User: The target is a DUF4367 domain-containing protein from Paenibacillus. Its site consists mostly of beta strands, with a few loop residues, and the binder is a nanobody.

Target sequence: MKIIKYLITLSILFVITSCMNNSEPLTKNYEHFNEQSVKFIESKLIFVPENPTYIPINITNETASLESYDSKDGKFKEVVFHYRNTEKNQLYNLIITFEETRKIYNEDNIALGKESLNLNNNIKGYYEEDGTAQTLWWIKNDLTYRFVYFLYQGQSKIDKQELIASANSMKN

Starting nanobody: EVQLVESGGGLVQPGRSLTLSCAASGFIAGYNFVGWYRQAPGKQRELVAAIFYGTQIYADSVKGRFTISRDNAKNSIYLQMNSLRPEDTALYYCAAKNIYESKWYWGQGTQVTVSS

Here is the predicted structure of the unmutated complex.
Amino acid sequence: MKIIKYLITLSILFVITSCMNNSEPLTKNYEHFNEQSVKFIESKLIFVPENPTYIPINITNETASLESYDSKDGKFKEVVFHYRNTEKNQLYNLIITFEETRKIYNEDNIALGKESLNLNNNIKGYYEEDGTAQTLWWIKNDLTYRFVYFLYQGQSKIDKQELIASANSMKN
Amino acid sequence: EVQLVESGGGLVQPGRSLTLSCAASGFIAGYNFVGWYRQAPGKQRELVAAIFYGTQIYADSVKGRFTISRDNAKNSIYLQMNSLRPEDTALYYCAAKNIYESKWYWGQGTQVTVSS
């Protein structure tokens, strides 16, 4: 049992060491994550995100990307969770961005032509399609949350209500 | 604001390889979606490969043959095309988008022709 414990610990340390080998790590990718990996990813963020309990695809692969490193705090201002069904070529993403990054991509620059809709708790959401993706985003507690479902190979659209269901499933 | 310029296209025989390059004039690291699209005569523009944050996306017709990569230090995006087929003949466009904004940025395209 001690040998198995050390092997598991070494696996986690290997991931950490791999991330630390970059002199200026602006992006980190994690290809296999579980409950411990989620907690580890969240420990690297400058914020505490809500997490979804509903994702409208059958997931075969989960990865995450950490973005917008802030060397002052030693933490990241953005995370992307990639939910994928590799057999059906489905890619569903949750992007969570802290306010400073959001100011670069503010609502006024992209609000025209967007369909607004009501999410739970009187939150206004914004939905759009452009032939490449279906997107639903909203702002809560200085964070921008964005679900993106890609339509890159003629996949059928998912029902807009599925993106709304994902948004309404967000929990602390 | 970004301006994209493709290079590396040409005429090649089936089975050969090409590398496409896309040089950006702006800060490409500020764009969370970068990719390559192609358009054959009489056809609509279609996605070939993209990088969305840390995830690579490939059309089924190119999986295993094409590899997209991104070098933020060189402000460039690449497409390695191996085992080229006549069906890969098209005008190839580099594209960039900030998904928080409506605007797409496109290059002028570079022609790839695969023929005996």
């Amino acid at each position: 049992m001690k040998i198995i414990k050390y092997l598991i610990t070494l696996s986690i340390l290997f991931v950490i060491t791999s991330c630390m080998n970059n002199s200026e790590p602006l992006t980190k990718n994690y290809e296999h994550f579980n409950e411990q990996s989620v907690k580890f990813i969240e420990s690297k963020l400058i914020f505490v995100p809500e997490n979804p309990t509903y994702i409208p695809i059958n997931i075969t692969n989960e990865t995450a990307s950490l973005e917008s490193y802030d060397s002052k705090d030693g933490k990241f201002k953005e995370v992307v969770f990639h939910y994928r069904n590799t057999e059906k070529n489905q890619l569903y993403n949750l992007i969570i961005t802290f306010e400073e990054t959001r100011k670069i991509y503010n609502e006024d620059n992209i609000a025209l032509g967007k369909e607004s809709l009501n999410l739970n708790n009187n939150i206004k959401g914004y939905y759009e399609e452009d032939g490449t993706a279906q997107t639903l985003w909203w702002i809560k507690n200085d964070l921008t949350y964005r679900f993106v479902y890609f339509l890159y190979q003629g996949q059928s659209k998912i029902d807009k209500q599925e993106l709304i269901a994902s948004a309404n499933s967000m929990k602390n | 604001e970004v301006q994209l310029v493709e290079s590396g296209g040409g005429l090649v025989q089936p089975g050969r390889s090409l590398t496409l390059s896309c040089a950006a004039s702006g800060f490409i690291a500020g764009y969370n979606f970068v990719g390559w699209y192609r358009q054959a005569p009489g056809k609509q523009r279609e996605l070939v490969a993209a990088i969305f944050y840390g995830t690579q996306i490939y059309a089924d017709s190119v999986k295993g043959r094409f590899t997209i990569s991104r070098d933020n230090a060189k402000n460039s995006i690449y497409l390695q095309m191996n085992s080229l087929r006549p069906e890969d003949t098209a005008l190839y466009y580099c594209a960039a988008k900030n998904i928080y904004e409506s605007k797409w940025y496109w290059g002028q395209g570079t022609q790839v022709t695969v023929s005996s």

What does the site offer?

Model: It mixes hydrophobic side chains, including the target's V80, L91, I95 and F150, with polar and charged ones such as E67, E78, H82, R84 and R146. Numbering is sequential along each chain and follows no antibody scheme. All structures and effects here are computed by comparing predicted interfaces, and none is measured.

User: Would T55A make the binder better?

Model: Probably, yes. In CDR2, T55 rests against the target's H82 and hydrogen-bonds to it. Alanine gives up the bond but keeps the packing, and the backbone of binder Y58 gains a hydrogen bond to target N89. A smaller side chain may let this stretch settle more comfortably. T55A becomes the running best, the basis for the next round.

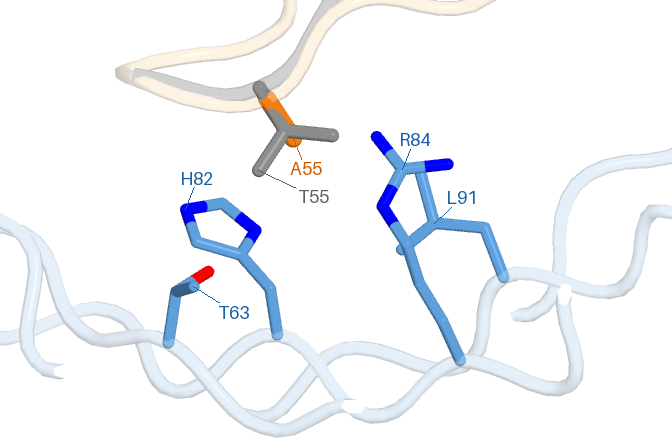
T55A beside target H82, R84 and L91, with the old side chain gray, the new one orange and target residues blue. Only one of the repeated predictions is pictured each time, with dashes for its possible hydrogen bonds; the text follows the consensus of the predictions, so the two can differ.

User: Would I57K be considered an affinity-maturing substitution?

Model: No, it is predicted to erode affinity sharply. I57 in CDR2 lies against the target's L91 and F150, and with lysine the complex cannot be modelled reliably. Burying a charge in that hydrophobic patch is probably costly, so I57 stays.

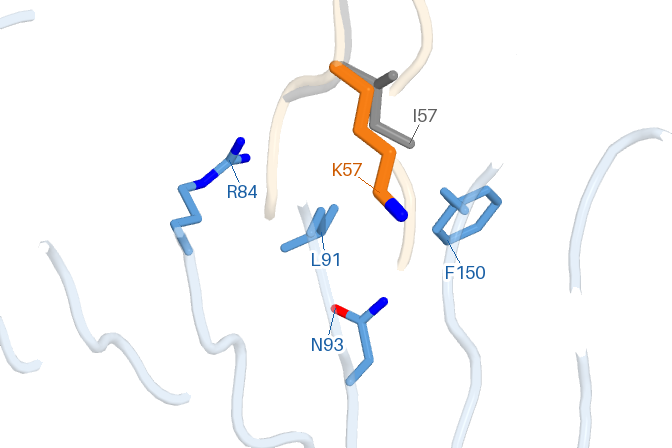
I57K laid onto the earlier design's pose, near target L91, N93 and F150.

User: How does Y58H fare against the running best?

Model: About equally in the predictions. This CDR2 residue bonds to target N89 through its backbone, which histidine does too. Binder I57 loses contact with target F150, at no evident cost. Y58 is retained.

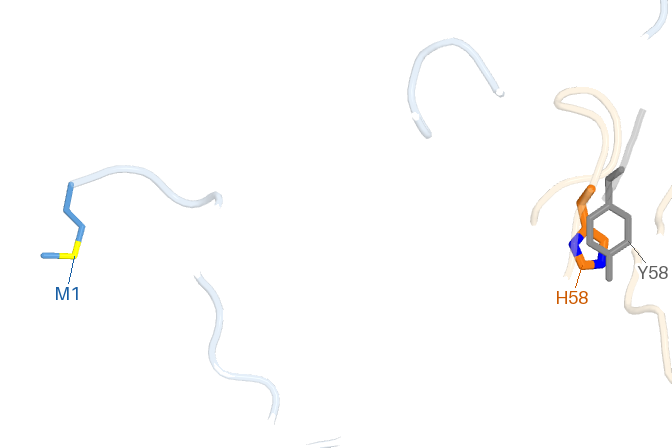
Y58H, with target M1 drawn.

User: Would the nanobody bind better or worse after F33Y?

Model: Worse, as modelled. Either ring at this CDR1 position meets target F150. Elsewhere, binder K63 gains a hydrogen bond to the backbone of target T86, while binder Y53 loses its contact with target I95. The added hydroxyl may disturb the nearby packing, and F33 stays.

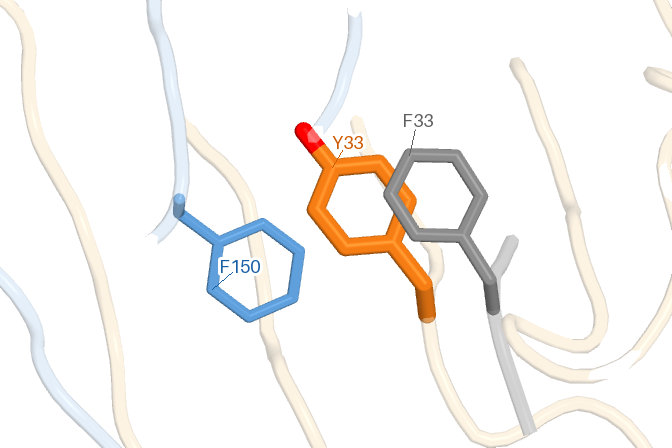
F33Y beside target F150.

User: Would Y100R improve the binder?

Model: Probably, yes. Y100 in CDR3 hydrogen-bonds to target T97 and leans on target R146. Arginine trades those contacts for a salt bridge with target E78, suggesting that a positive charge suits this acidic part of the site. The running best is now T55A+Y100R.

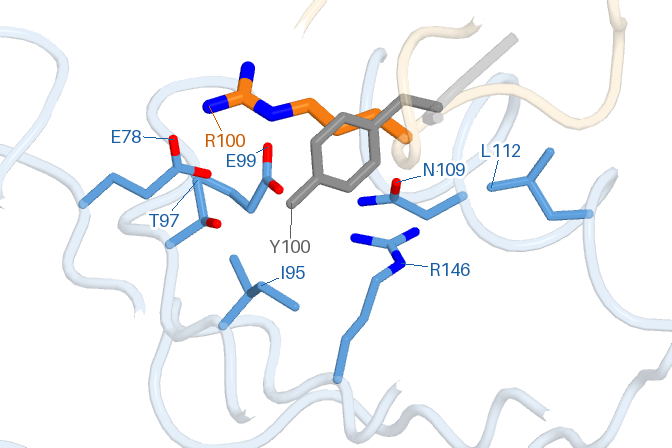
Y100R among target E78, T97, E99 and R146.

User: Would I99Q mature affinity?

Model: No, predicted affinity falls. The binder's I99, in CDR3, packs against target I95 and R146, and its backbone bonds to the latter. Glutamine holds no lasting contact, and the pose shifts: binder F52 leaves target N93 and I95, binder Y53 leaves target E67, and both meet target V148. Isoleucine seems to help hold the nanobody in register, and it stays.

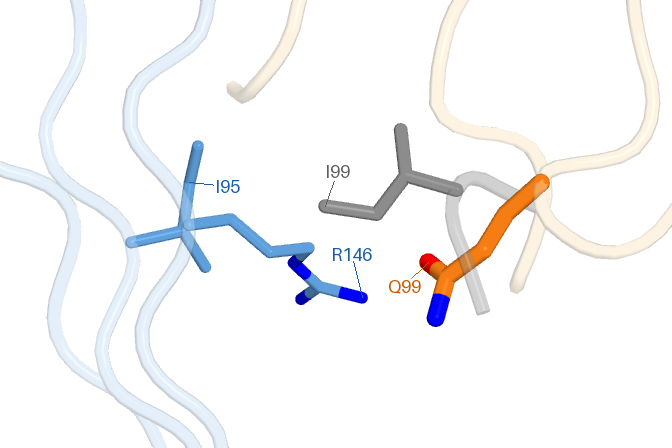
I99Q near target I95 and R146.

User: How does Y53R compare with the running best?

Model: It is predicted to fare far worse. Y53 in CDR2 lies across the target's E67, E78, V80 and I95 and hydrogen-bonds to E78. Arginine yields no dependable pose despite the nearby glutamates, so charge apparently cannot replace the ring's fit. Y53 is kept.

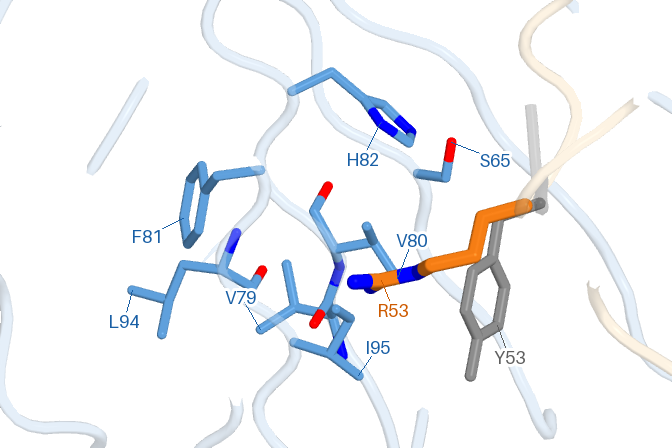
Y53R laid onto the earlier design's pose, near target V80, H82 and I95.

User: Is binding better or worse after S102Y?

Model: Much worse, by prediction. S102 in CDR3 has no steady contact with the target, yet the tyrosine variant cannot be placed with confidence. The contacts do not explain this, though a bulky ring might alter the loop's shape. Serine stays.

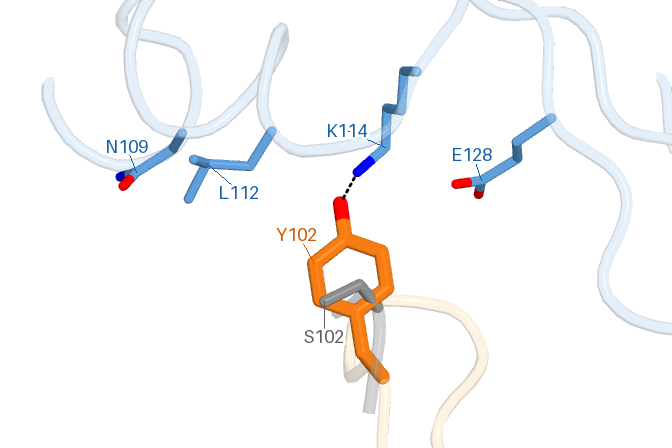
S102Y with target N109, L112, K114 and E128.

User: Would F52I make a better binder?

Model: Probably not; it looks far worse. F52 in CDR2 spans the target's N93, I95 and F150, and no convincing pose emerges with isoleucine. Both are hydrophobic, so the ring's reach and flat shape probably matter. F52 remains.

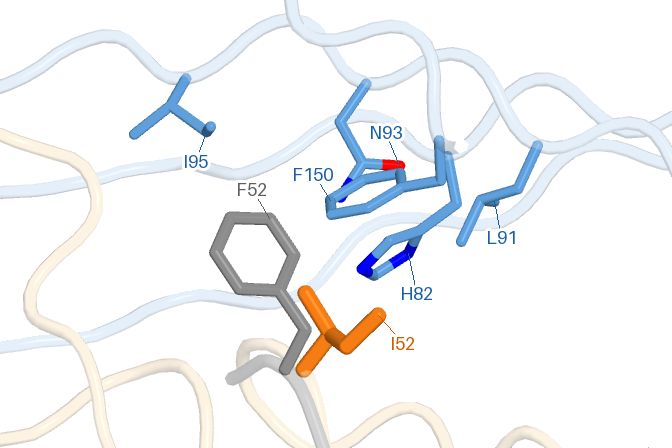
F52I near target N93, I95 and F150.

User: Would G54A count as affinity-maturing?

Model: Yes, and the predicted gain is large. G54 in CDR2 makes a backbone hydrogen bond to target S65, whereas alanine only grazes target S65, E67 and H82. Such light contacts do not account for the gain; the methyl group might stiffen the loop or fill a small gap. The running best becomes G54A+T55A+Y100R.

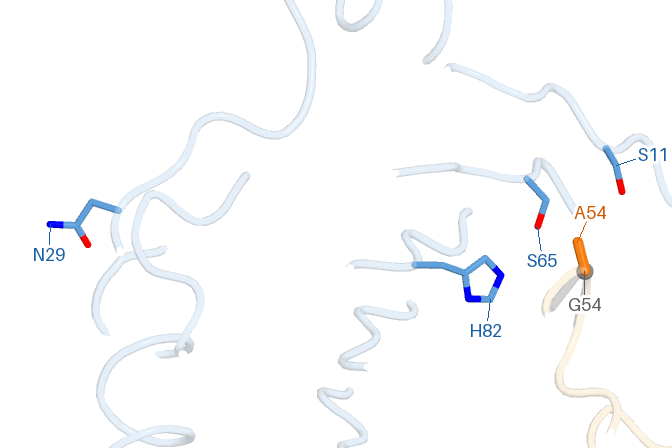
G54A near target S65 and H82.

User: How does Y53F fare against that design?

Model: Worse in the predictions. Phenylalanine keeps the packing against target E67, E78, V80 and I95 but lacks the hydroxyl that bonds to E78. Binder R100 picks up a salt bridge to that glutamate, a pairing absent from the current running best, yet this apparently does not compensate. Tyrosine stays.

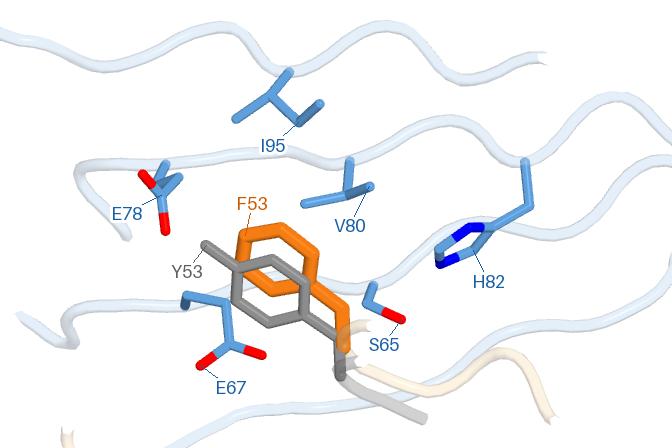
Y53F among target E67, E78, V80 and I95.

User: Would it bind better or worse after Q56Y?

Model: Neither; binding is expected to be similar. Both residues at this CDR2 position bond to target R84 through the backbone, which probably leaves the side chain little role. Binder I99 gains a backbone bond to target R146 without clear benefit, so Q56 stays.

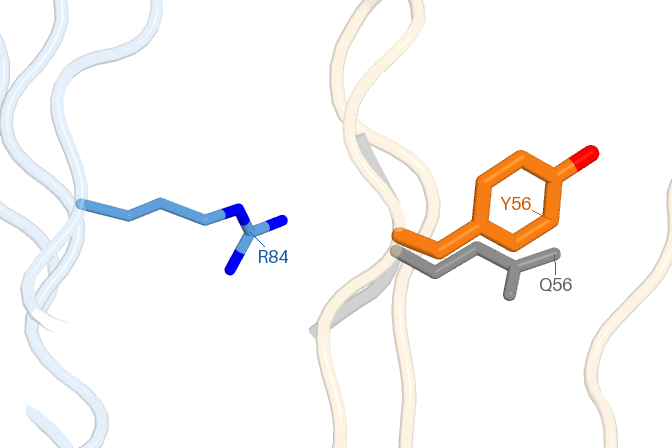
Q56Y beside target R84.

User: Would A55F make the binder better?

Model: Probably not; it looks far worse. Alanine touches only target H82, while phenylalanine also reaches target R84 and L91. However, binder Q56 and Y58 lose their backbone bonds to target R84 and N89, and binder D60 trades packing against target N89 for contact with target Q153. The ring may wedge CDR2 away, consistent with alanine also beating threonine here. A55 is kept.

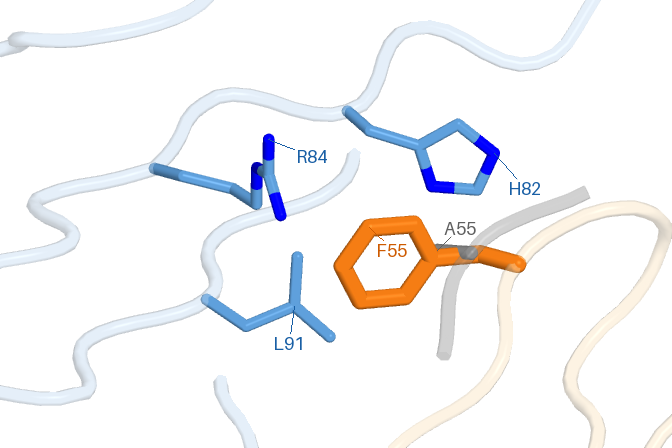
A55F beside target H82, R84 and L91.

User: Is Y53N an affinity-maturing substitution?

Model: No, it is expected to erode affinity severely, and no trustworthy pose results. Asparagine can form hydrogen bonds but is probably too short and polar to cover target V80 and I95 while reaching target E78. Removing the ring appears to cost more than removing the hydroxyl alone. Y53 remains.

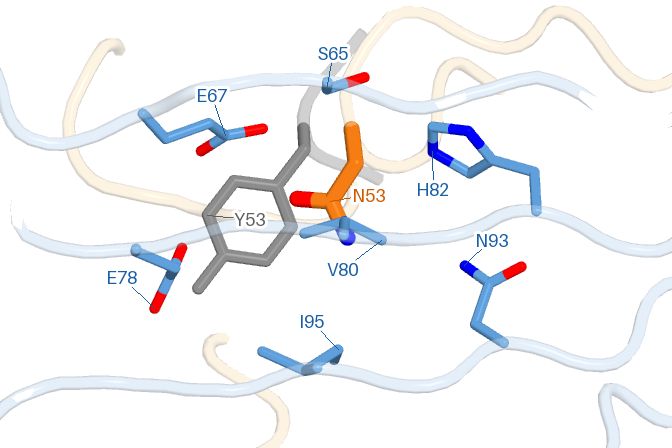
Y53N among target E67, E78, V80 and I95.

User: Briefly, how does Q56D compare with the running best?

Model: It is predicted to fare about equally. The backbone bond to target R84 persists, and aspartate forms no salt bridge with that arginine. Again the side chain seems unimportant, and the substitution is not carried forward.

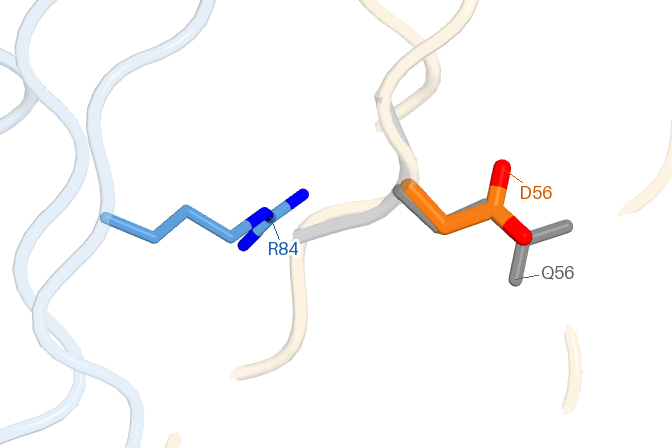
Q56D beside target R84.

User: Would binding be better or worse with G30D?

Model: Neither, by prediction. This CDR1 position makes no persistent target contact as glycine or aspartate. Binder I99 gains a backbone bond to target R146, with no apparent advantage, so G30 stays.

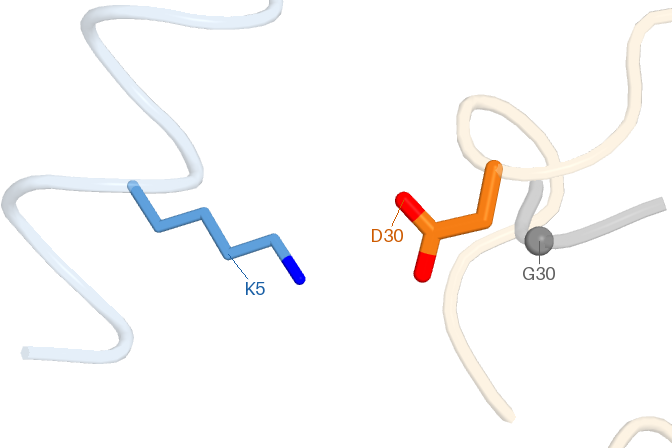
G30D, with target K5 drawn.

User: Which design is best overall?

Model: G54A+T55A+Y100R, which is predicted to be far better than the start and has a confidently modelled interface. Here binder R100 pairs with target E99 instead of E78, so its acidic partner varies between predictions.

Final sequence: EVQLVESGGGLVQPGRSLTLSCAASGFIAGYNFVGWYRQAPGKQRELVAAIFYAAQIYADSVKGRFTISRDNAKNSIYLQMNSLRPEDTALYYCAAKNIRESKWYWGQGTQVTVSS

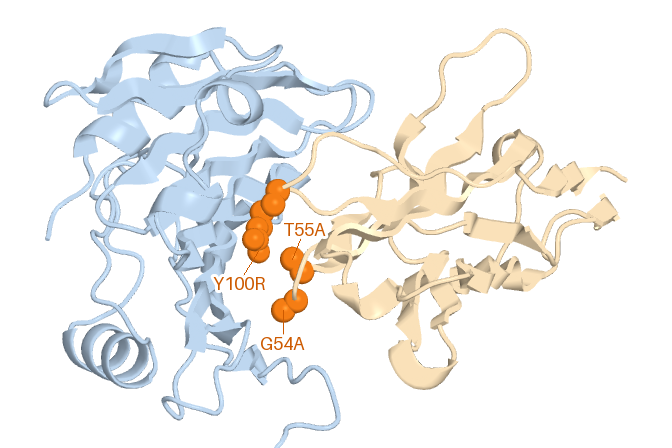
The whole final complex, with the target pale blue, the binder pale orange and the side chains of G54A+T55A+Y100R as orange spheres.

User: What does this target want from a binder?

Model: The predictions favor a hydrophobic core centered on CDR2. Binder F52 and I57, helped by F33 and I99, cover the target's L91, I95 and F150. Binder position 53 does best as tyrosine, with a ring for packing and a hydroxyl for target E78. Alanine is favored at binder positions 54 and 55, and arginine at 100, within reach of the target's glutamates.

Binder positions 56 and 58 bond through their backbones and, like position 30, tolerate the substitutions tried. The predictions argue against lysine or glutamine in place of the binder's I57 and I99 respectively, loss of the rings at 52 or 53, a hydroxyl on F33, and bulky aromatics at 55 or 102.